# Designing a minibinder for a head decoration protein

The target is a head decoration protein from an Acidimicrobiia bacterium, possibly a single domain of it. Its binding site is a set of strands and adjoining loops, where hydrophobic side chains lie beside charged ones.

Target sequence: MGQQIEISSVVTLDSIALFETDRSITGQDGIGYDAAPEDSTTPPADLAVRLFDAVPGLERVYVASNQVTAKRATDWDEDSLATAKSVISGLFVHYVAN

Starting binder, 80 residues: MELLEILEEFLELLDEMLRTSSVLPPDMRDEFNMLKEKVKEVMEEAKNGSEDKKEKIKKKIKAIKKFMKFFIELARSFNQ

Here is the predicted structure of the unmutated complex.
């Protein structure tokens, strides 16, 4: 049972979803990705790579502070929301030892 | 009607944010434009919708309000 990011709320508006988390993912600035980035060395880039890999039809991810906005080609459904939540919650689970 | 008036106010606020927030990063500006287009879409649904779609429109308005709150707060912190 490692520490996971908790999703405190989810709002959907057709093909757009907003996930609110219990802690900040970005350092300061918001950043958007319209495809999985080549460089995944930062938390938001890592999250984007994982989301684009796991969520079918994902077109864009915007990460800012403790919020993730994601747009799909089709409307969000229960399965795609669960997948996205799992990815976001697991972002920091694989910890590198001191 | 109250729903259309609310949506018109949302659109005006988003337009104002886009005009006054010219220093926003391109990625954030893209998010505001995306939300603006969604508000326009919901406005058309409200204009052409039957009475049985009013609850769906109200839910969308509630969601739009939450998106706007987040993006406006984010833009405000960035302009400080």
């Amino acid at each position: 049972m490692g520490q996971q990011i908790e999703i405190s709320s989810v709002v959907t508006l057709d093909s757009i979803a907003l996930f609110e988390t219990d802690r900040s993912i970005t350092g300061q600035d918001g950043i958007g990705y319209d495809a999985a980035p080549e460089d995944s060395t930062t938390p938001p880039a890592d999250l984007a790579v994982r989301l684009f890999d796991a969520v079918p039809g994902l077109e864009r991810v915007y990460v800012a502070s403790n919020q993730v906005t994601a747009k799909r080609a089709t409307d969000w459904d229960e399965d795609s929301l669960a997948t996205a939540k799992s990815v976001i919650s697991g972002l920091f689970v694989h910890y590198v030892a001191n | 009607m109250e729903l259309l008036e609310i949506l018109e106010e949302f659109l005006e606020l988003l337009d104002e944010m886009l005009r006054t927030s010219s220093v926003l990063p391109p990625d954030m500006r893209d998010e505001f434009n995306m939300l603006k287009e969604k508000v326009k879409e919901v406005m058309e649904e409200a204009k052409n919708g039957s009475e049985d779609k009013k609850e769906k429109i109200k839910k969308k308005i509630k969601a739009i309000k939450k998106f706007m709150k987040f993006f406006i707060e984010l833009a405000r912190s960035f302009n400080q």

All structures and outcomes here come from a prediction model, not from measurement, and real binding may differ.

The binder meets the target with helices 2 and 3. Each design mutates the baseline, meaning the best binder so far, and is compared with it. Mutations carry forward only when a design becomes the baseline.

## Helix 3 and its neighbours

Problem: What does mutating lysine 56 to arginine in helix 3 do?

Solution: It is predicted to be harmless. Both side chains are positive, and neither keeps steady contact with the target.

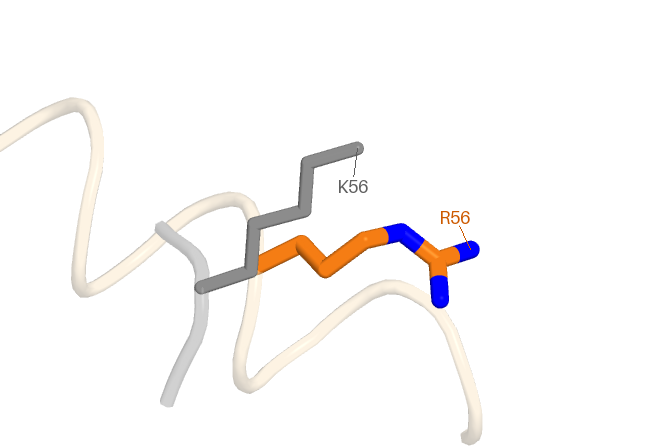
Lysine 56 to arginine, old side chain gray and new orange, with no target residue (blue in other close-ups) near enough to draw. Dashes in these pictures mark polar contacts in a single prediction; a bond that most other predictions lack is treated as absent in the text.

Problem: What follows from glutamate 37 to aspartate, lysine 38 to glutamate, glycine 49 to alanine and phenylalanine 78 to tyrosine?

Solution: Computed binding holds level. On helix 2, position 38 trades a salt bridge with target Asp14 for a like-charge pairing, but adds packing on target Ile16. On helix 3, Tyr78 gains a hydrogen bond to target Asp29. Gains and losses may cancel. Positions 37 and 49 stay off the interface.

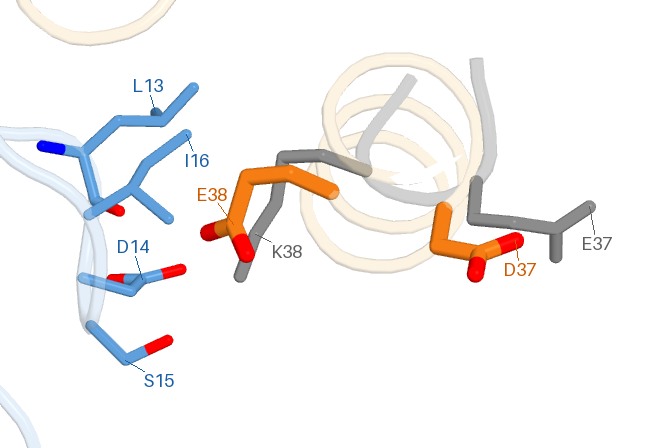
Lysine 38 to glutamate and glutamate 37 to aspartate, with target Leu13, Asp14, Ser15 and Ile16.

Problem: How does helix 3 respond to phenylalanine 70 to valine with phenylalanine 78 to tyrosine?

Solution: Computed binding goes up, and this becomes the baseline. The smaller Val70 still rests on target Leu18 and Gln67, so a ring seems unnecessary there. Tyr78 only grazes target Gln28 and Asp29, where phenylalanine packed against Asp29. Neither change clearly explains the gain.

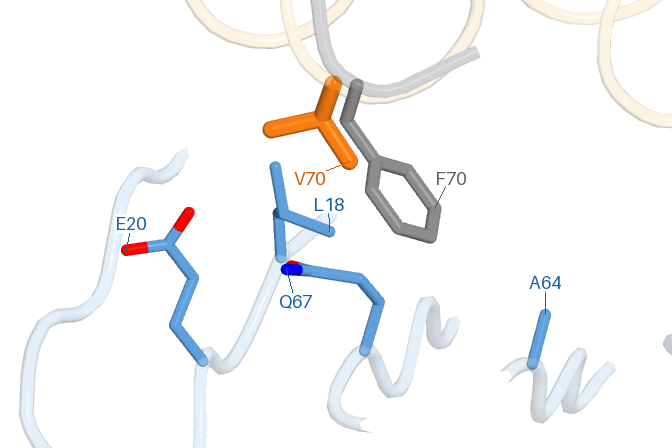
Phenylalanine 70 to valine, with target Leu18, Glu20, Ala64 and Gln67.

Problem: What about aspartate 27 to histidine and lysine 66 to phenylalanine?

Solution: The pair is predicted to be harmless. His27 on helix 2 preserves the hydrogen bond to the backbone of target Gly32. Phe66 on helix 3 keeps contact with target Val11 and also reaches target Glu20, to no evident benefit.

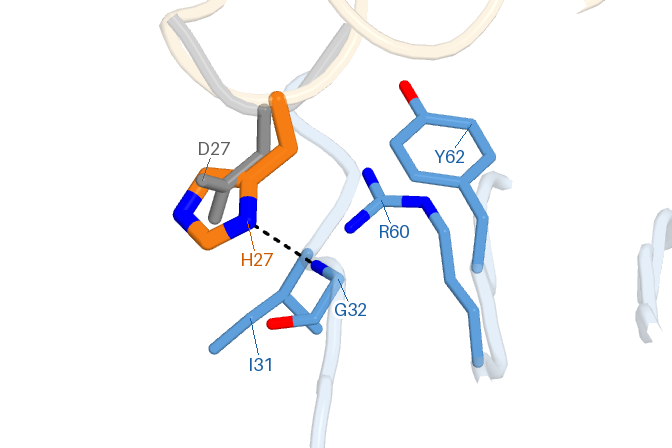
Aspartate 27 to histidine, with target Ile31, Gly32, Arg60 and Tyr62.

Problem: Does phenylalanine 67 to leucine in helix 3 change anything?

Solution: Computed binding stays about the same. The ring spans target Val11, Leu13, Ile16, Ala17 and Leu18, of which leucine retains Leu13 and Leu18. A smaller hydrophobic residue apparently suffices, perhaps aided by new packing between binder Phe71 and target Thr69.

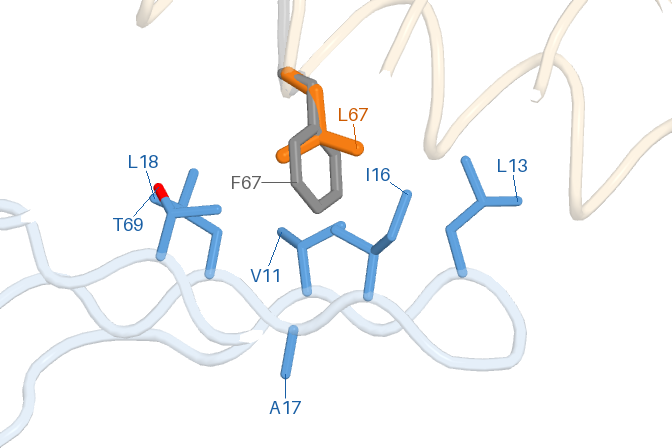
Phenylalanine 67 to leucine, with target Val11, Leu13, Ile16 and Leu18.

## Where both helices cross the strands

Problem: What comes of methionine 28 to phenylalanine, glutamate 31 to lysine, lysine 66 to glutamate and valine 70 to methionine?

Solution: They are expected to hurt badly, and the binder can no longer be placed reliably. Binder Glu31 had formed a salt bridge with target Arg60, which lysine could repel. Positions 28, 66 and 70 also touched the target, so the cause remains open.

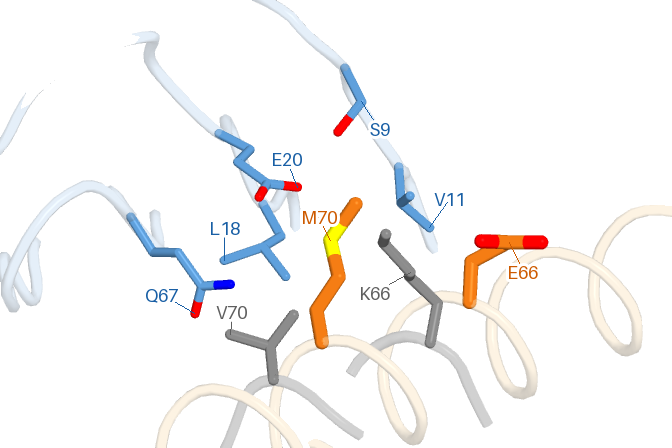
Valine 70 to methionine and lysine 66 to glutamate, with target Val11, Leu18, Glu20 and Gln67.

Problem: How do methionine 34 to isoleucine and phenylalanine 71 to tyrosine fare?

Solution: They are predicted to be helpful and join the baseline. On helix 3, the added hydroxyl of Tyr71 turns a glancing contact with target Thr69 into a hydrogen bond. On helix 2, Ile34 stays against target Lys71 but leaves target Ile16. The backbone of binder Asp27 also gains a hydrogen bond to target Arg60. These bonds may contribute, though neither mutation is tested alone.

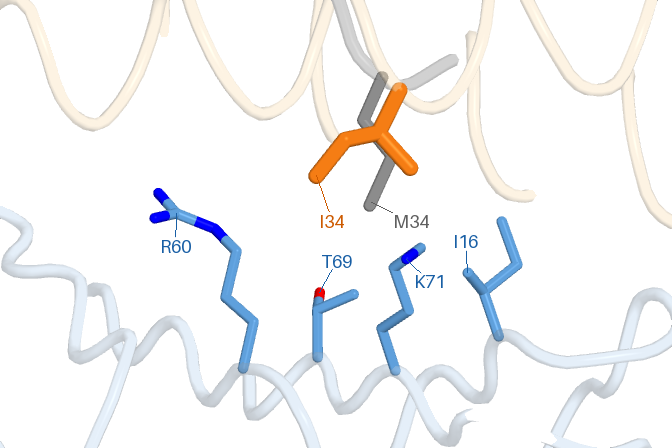
Methionine 34 to isoleucine, with target Ile16, Arg60, Thr69 and Lys71.

## The target's Asp14 loop and beyond

Problem: What happens with leucine 35 to isoleucine, lysine 38 to phenylalanine, glutamate 45 to alanine and lysine 66 to glutamine?

Solution: Computed binding goes down sharply. Phe38 keeps target Leu13 but loses the packing on target Ile16 and, lacking a polar group, the hydrogen bond to target Ser15. Gln66 loosens from target Val11, while position 35 remains marginal. These losses seem to outweigh removing a negative charge, binder Glu45, from beside target Asp14.

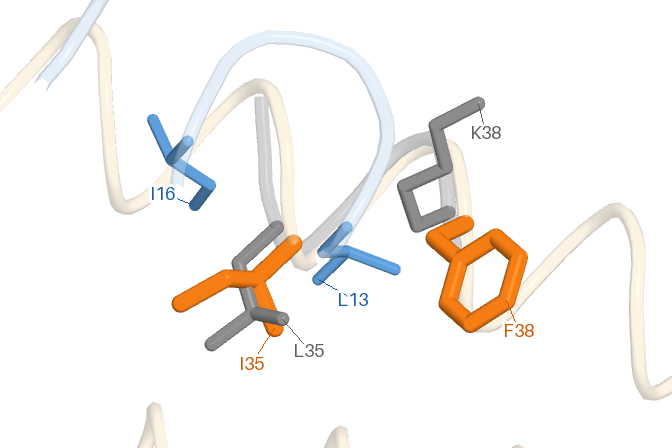
Lysine 38 to phenylalanine and leucine 35 to isoleucine, with target Leu13 and Ile16 and the old binder overlaid on the new pose.

Problem: What is the effect of glutamate 2 to serine, lysine 38 to glutamate, methionine 43 to arginine and isoleucine 57 to valine?

Solution: The set is expected to help and becomes the baseline. Like lysine, Glu38 lies against target Leu13 and Ile16 and hydrogen bonds to target Ser15, although it brings a like charge near target Asp14. The other mutated positions make no lasting contact. Binder Phe67 gains packing on target Leu13, but the contacts do not reveal which mutation matters.

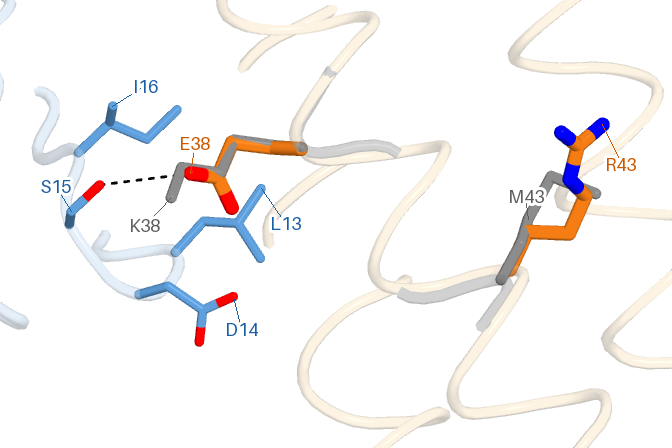
Lysine 38 to glutamate and methionine 43 to arginine, with target Leu13, Asp14, Ser15 and Ile16.

Problem: What does glutamate 12 to arginine in helix 1 do?

Solution: This charge reversal is predicted to be harmless. Neither residue engages the target. Binder Tyr71 loses its hydrogen bond to target Thr69, suggesting that this bond is dispensable.

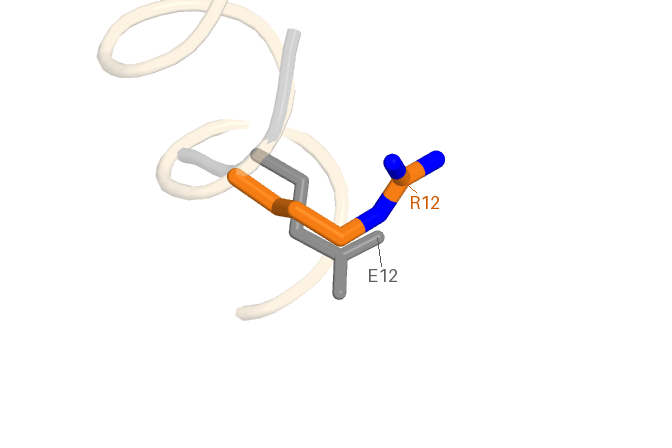
Glutamate 12 to arginine, with no target residue near enough to draw.

Problem: How do glutamate 38 to asparagine, lysine 60 to glutamate, phenylalanine 67 to tyrosine and tyrosine 71 to leucine fare together?

Solution: They are predicted to be very harmful, leaving no trustworthy model of the complex. Binder Lys60 had packed against target Leu13 and paired with target Asp14, so glutamate could turn attraction into repulsion. Tyr67 also adds a hydroxyl at a position that faced hydrophobic residues. Any of the mutations may contribute.

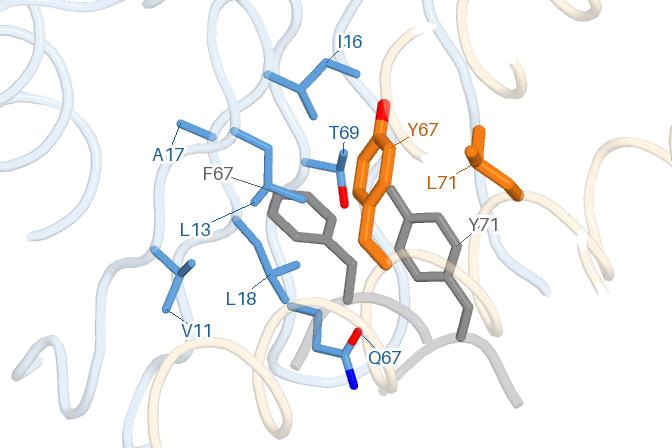
Phenylalanine 67 to tyrosine and tyrosine 71 to leucine, with target Val11, Leu13, Leu18 and Thr69.

Problem: What about glutamate 38 to lysine with isoleucine 64 to phenylalanine?

Solution: Computed binding goes down. Lys38 forms a salt bridge with target Asp14 but loses target Leu13 and Ser15, and binder Ile34 leaves target Lys71. Phe64 meets target Leu13, as isoleucine did. Since earlier baselines carry Lys38, the bulkier Phe64 is a plausible but unproven cause.

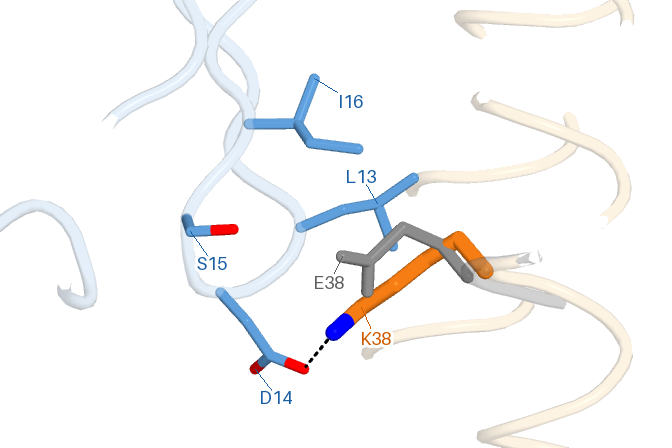
Glutamate 38 to lysine, with target Leu13, Asp14, Ser15 and Ile16.

## The hydrophobic patch and its rim

Problem: What follows from methionine 28 to leucine, phenylalanine 67 to tyrosine, leucine 74 to tyrosine and serine 77 to threonine?

Solution: The combination is expected to hurt greatly. Tyr67 hydrogen bonds to the target backbone at Val11, Ile16, Ala17 and Leu18, which may not repay the cost of taking its hydroxyl out of water. Tyr74 keeps target Ala64 but loses target Gln67. Leu28 settles against target Tyr62, while position 77 loses a faint contact with target Gln28.

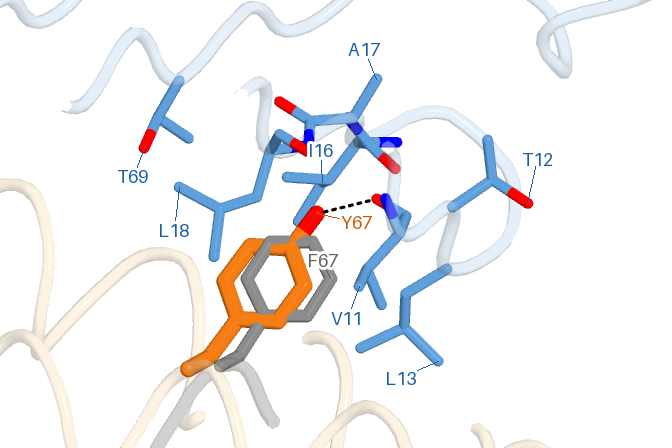
Phenylalanine 67 to tyrosine, with target Val11, Leu13, Ile16, Ala17 and Leu18.

Problem: What do glutamate 31 to serine and valine 70 to threonine do?

Solution: Computed binding hardly moves. The short, neutral Ser31 gives up the salt bridge with target Arg60, which therefore seems optional, though binder Asp30 now leans on that arginine. Thr70, shaped much like valine, keeps target Leu18 and Gln67.

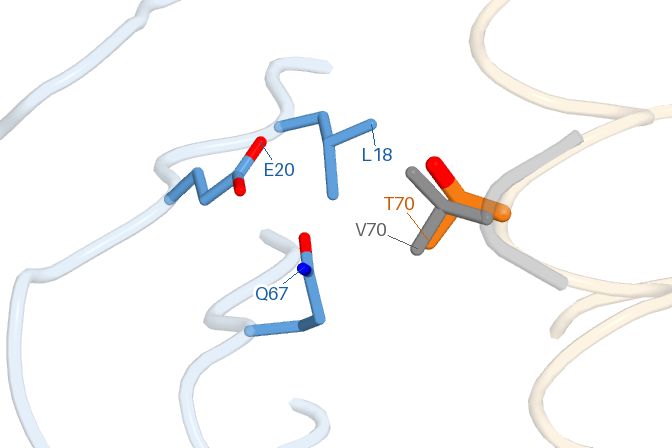
Valine 70 to threonine, with target Leu18, Glu20 and Gln67.

Problem: How does helix 3 respond to isoleucine 64 to phenylalanine with leucine 74 to lysine?

Solution: Computed binding goes down steeply, and the binder's placement becomes uncertain. Ile64 had rested on target Leu13, and Leu74 on target Ala64 and Gln67. Bulk at the first position or charge at the second could disturb that fit.

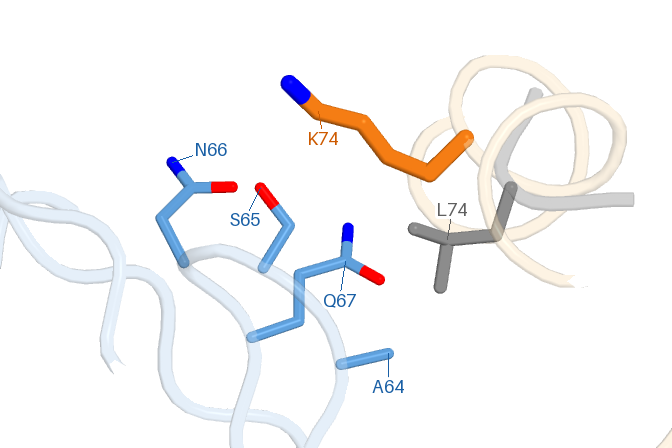
Leucine 74 to lysine, with target Ala64, Ser65, Asn66 and Gln67.

Problem: What comes of methionine 28 to alanine and phenylalanine 67 to tyrosine?

Solution: The pair is predicted to be very harmful. Position 28 only brushes target Tyr62 either way. Tyr67 again bonds to the target backbone, while binder Glu38, Tyr71 and Leu74 lose their links to target Ser15, Thr69 and Ala64, respectively. Accommodating the hydroxyl may shift the interface, although Ala28 could share the blame.

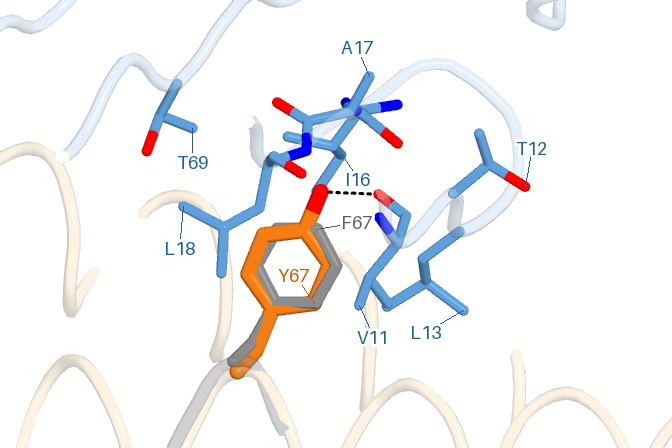
Phenylalanine 67 to tyrosine, with target Val11, Leu13, Ile16, Leu18 and Thr69.

Problem: What happens with aspartate 30 to glutamate and alanine 63 to leucine?

Solution: They are expected neither to help nor to hurt. Both longer side chains make firmer contact, Glu30 with target Arg60 and Leu63 with target Val11 and Leu13. Lost hydrogen bonds to target Ser15 and Thr69 may offset this.

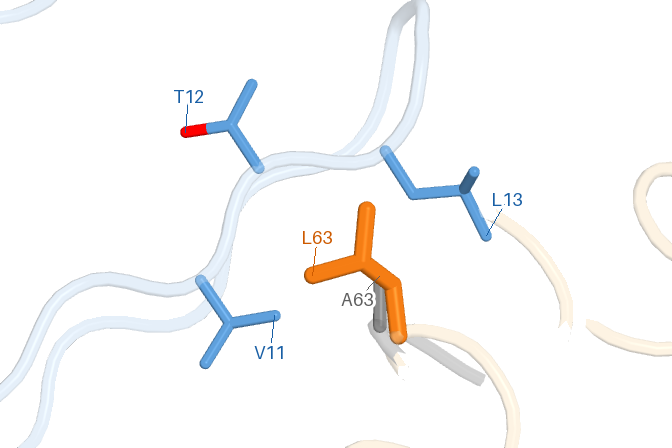
Alanine 63 to leucine, with target Val11, Thr12 and Leu13.

Problem: Does methionine 28 to leucine in helix 2 change anything on its own?

Solution: Computed binding goes up, giving a new baseline. Methionine only skims target Tyr62, whereas leucine packs against it. A branched, less flexible hydrophobic side chain probably sits better on the aromatic ring. The earlier drop in a design containing Leu28 therefore likely comes from its companion mutations.

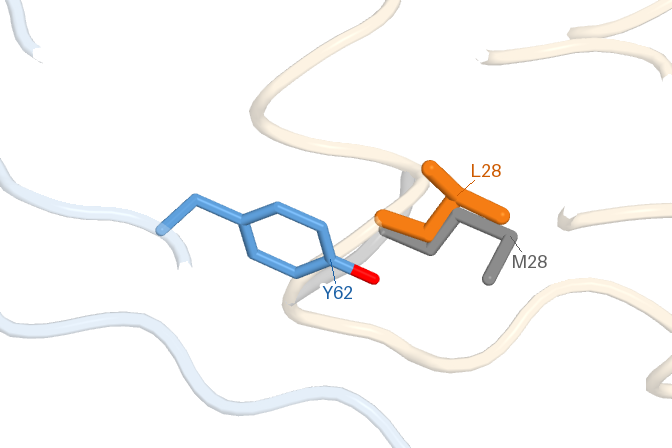
Methionine 28 to leucine, with target Tyr62.

Problem: What is the effect of isoleucine 34 to methionine, leucine 35 to glutamine, phenylalanine 67 to leucine and leucine 74 to alanine?

Solution: They are expected to hurt severely, and no dependable binding arrangement emerges. Met34 and Leu67 are each tolerated in earlier designs. Suspicion thus falls on polar Gln35 replacing a leucine near target Leu13 and Ile16, on Ala74 being too short to reach target Ala64, or on the combined loss of hydrophobic bulk.

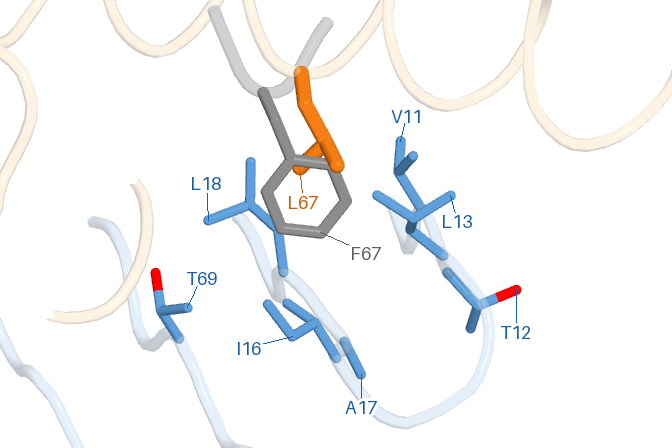
Phenylalanine 67 to leucine, with target Val11, Leu13, Ile16 and Leu18.

## The whole interface

The best design is the baseline produced by methionine 28 to leucine alone, and its computed binding is far above that of the start. It also inherits Ser2, Ile34, Glu38, Arg43, Val57, Val70, Tyr71 and Tyr78.

Final binder: MSLLEILEEFLELLDEMLRTSSVLPPDLRDEFNILKEEVKEVREEAKNGSEDKKEKVKKKIKAIKKFMKVYIELARSYNQ

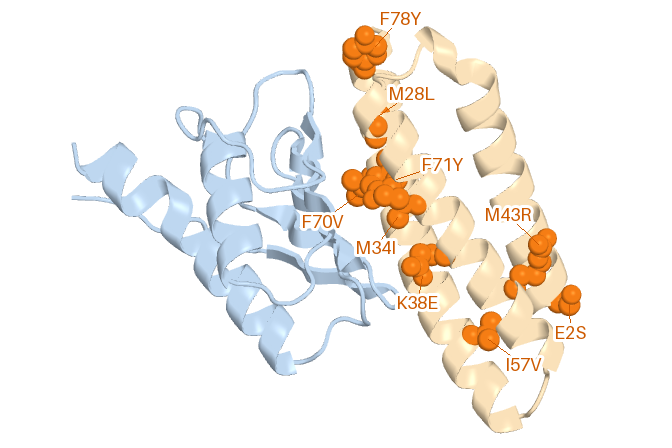
The final complex, target pale blue and binder pale orange, with side chains that differ from the start as orange spheres.

On helix 3, the predictions favor a hydrophobic face: Ile64 on target Leu13, Phe67 across the patch around target Leu13 and Leu18, compact Val70 on target Leu18 and Gln67, and Leu74 on target Ala64. Leucine at 67 and threonine at 70 can be tolerated. At the edges, binder Lys60 and Lys66 form salt bridges with target Asp14 and Glu20, and Tyr78 rests on target Asp29.

On helix 2, they favor Leu28 against target Tyr62, the only gain traced to a single mutation. Binder Asp27 hydrogen bonds to target Gly32 and Arg60, Glu31 pairs with that arginine, and Ile34 meets target Lys71. Position 38 appears to suit a long side chain with a polar tip of either charge.

The predictions disfavor designs with tyrosine at binder position 67, phenylalanine at 38 or 64, a replacement for Leu74, or a reversed charge at 31 or 60. Each of these occurs only alongside other mutations, so the warnings are inferences. Overall, preserving the hydrophobic fit appears to matter more than adding hydrogen bonds or salt bridges.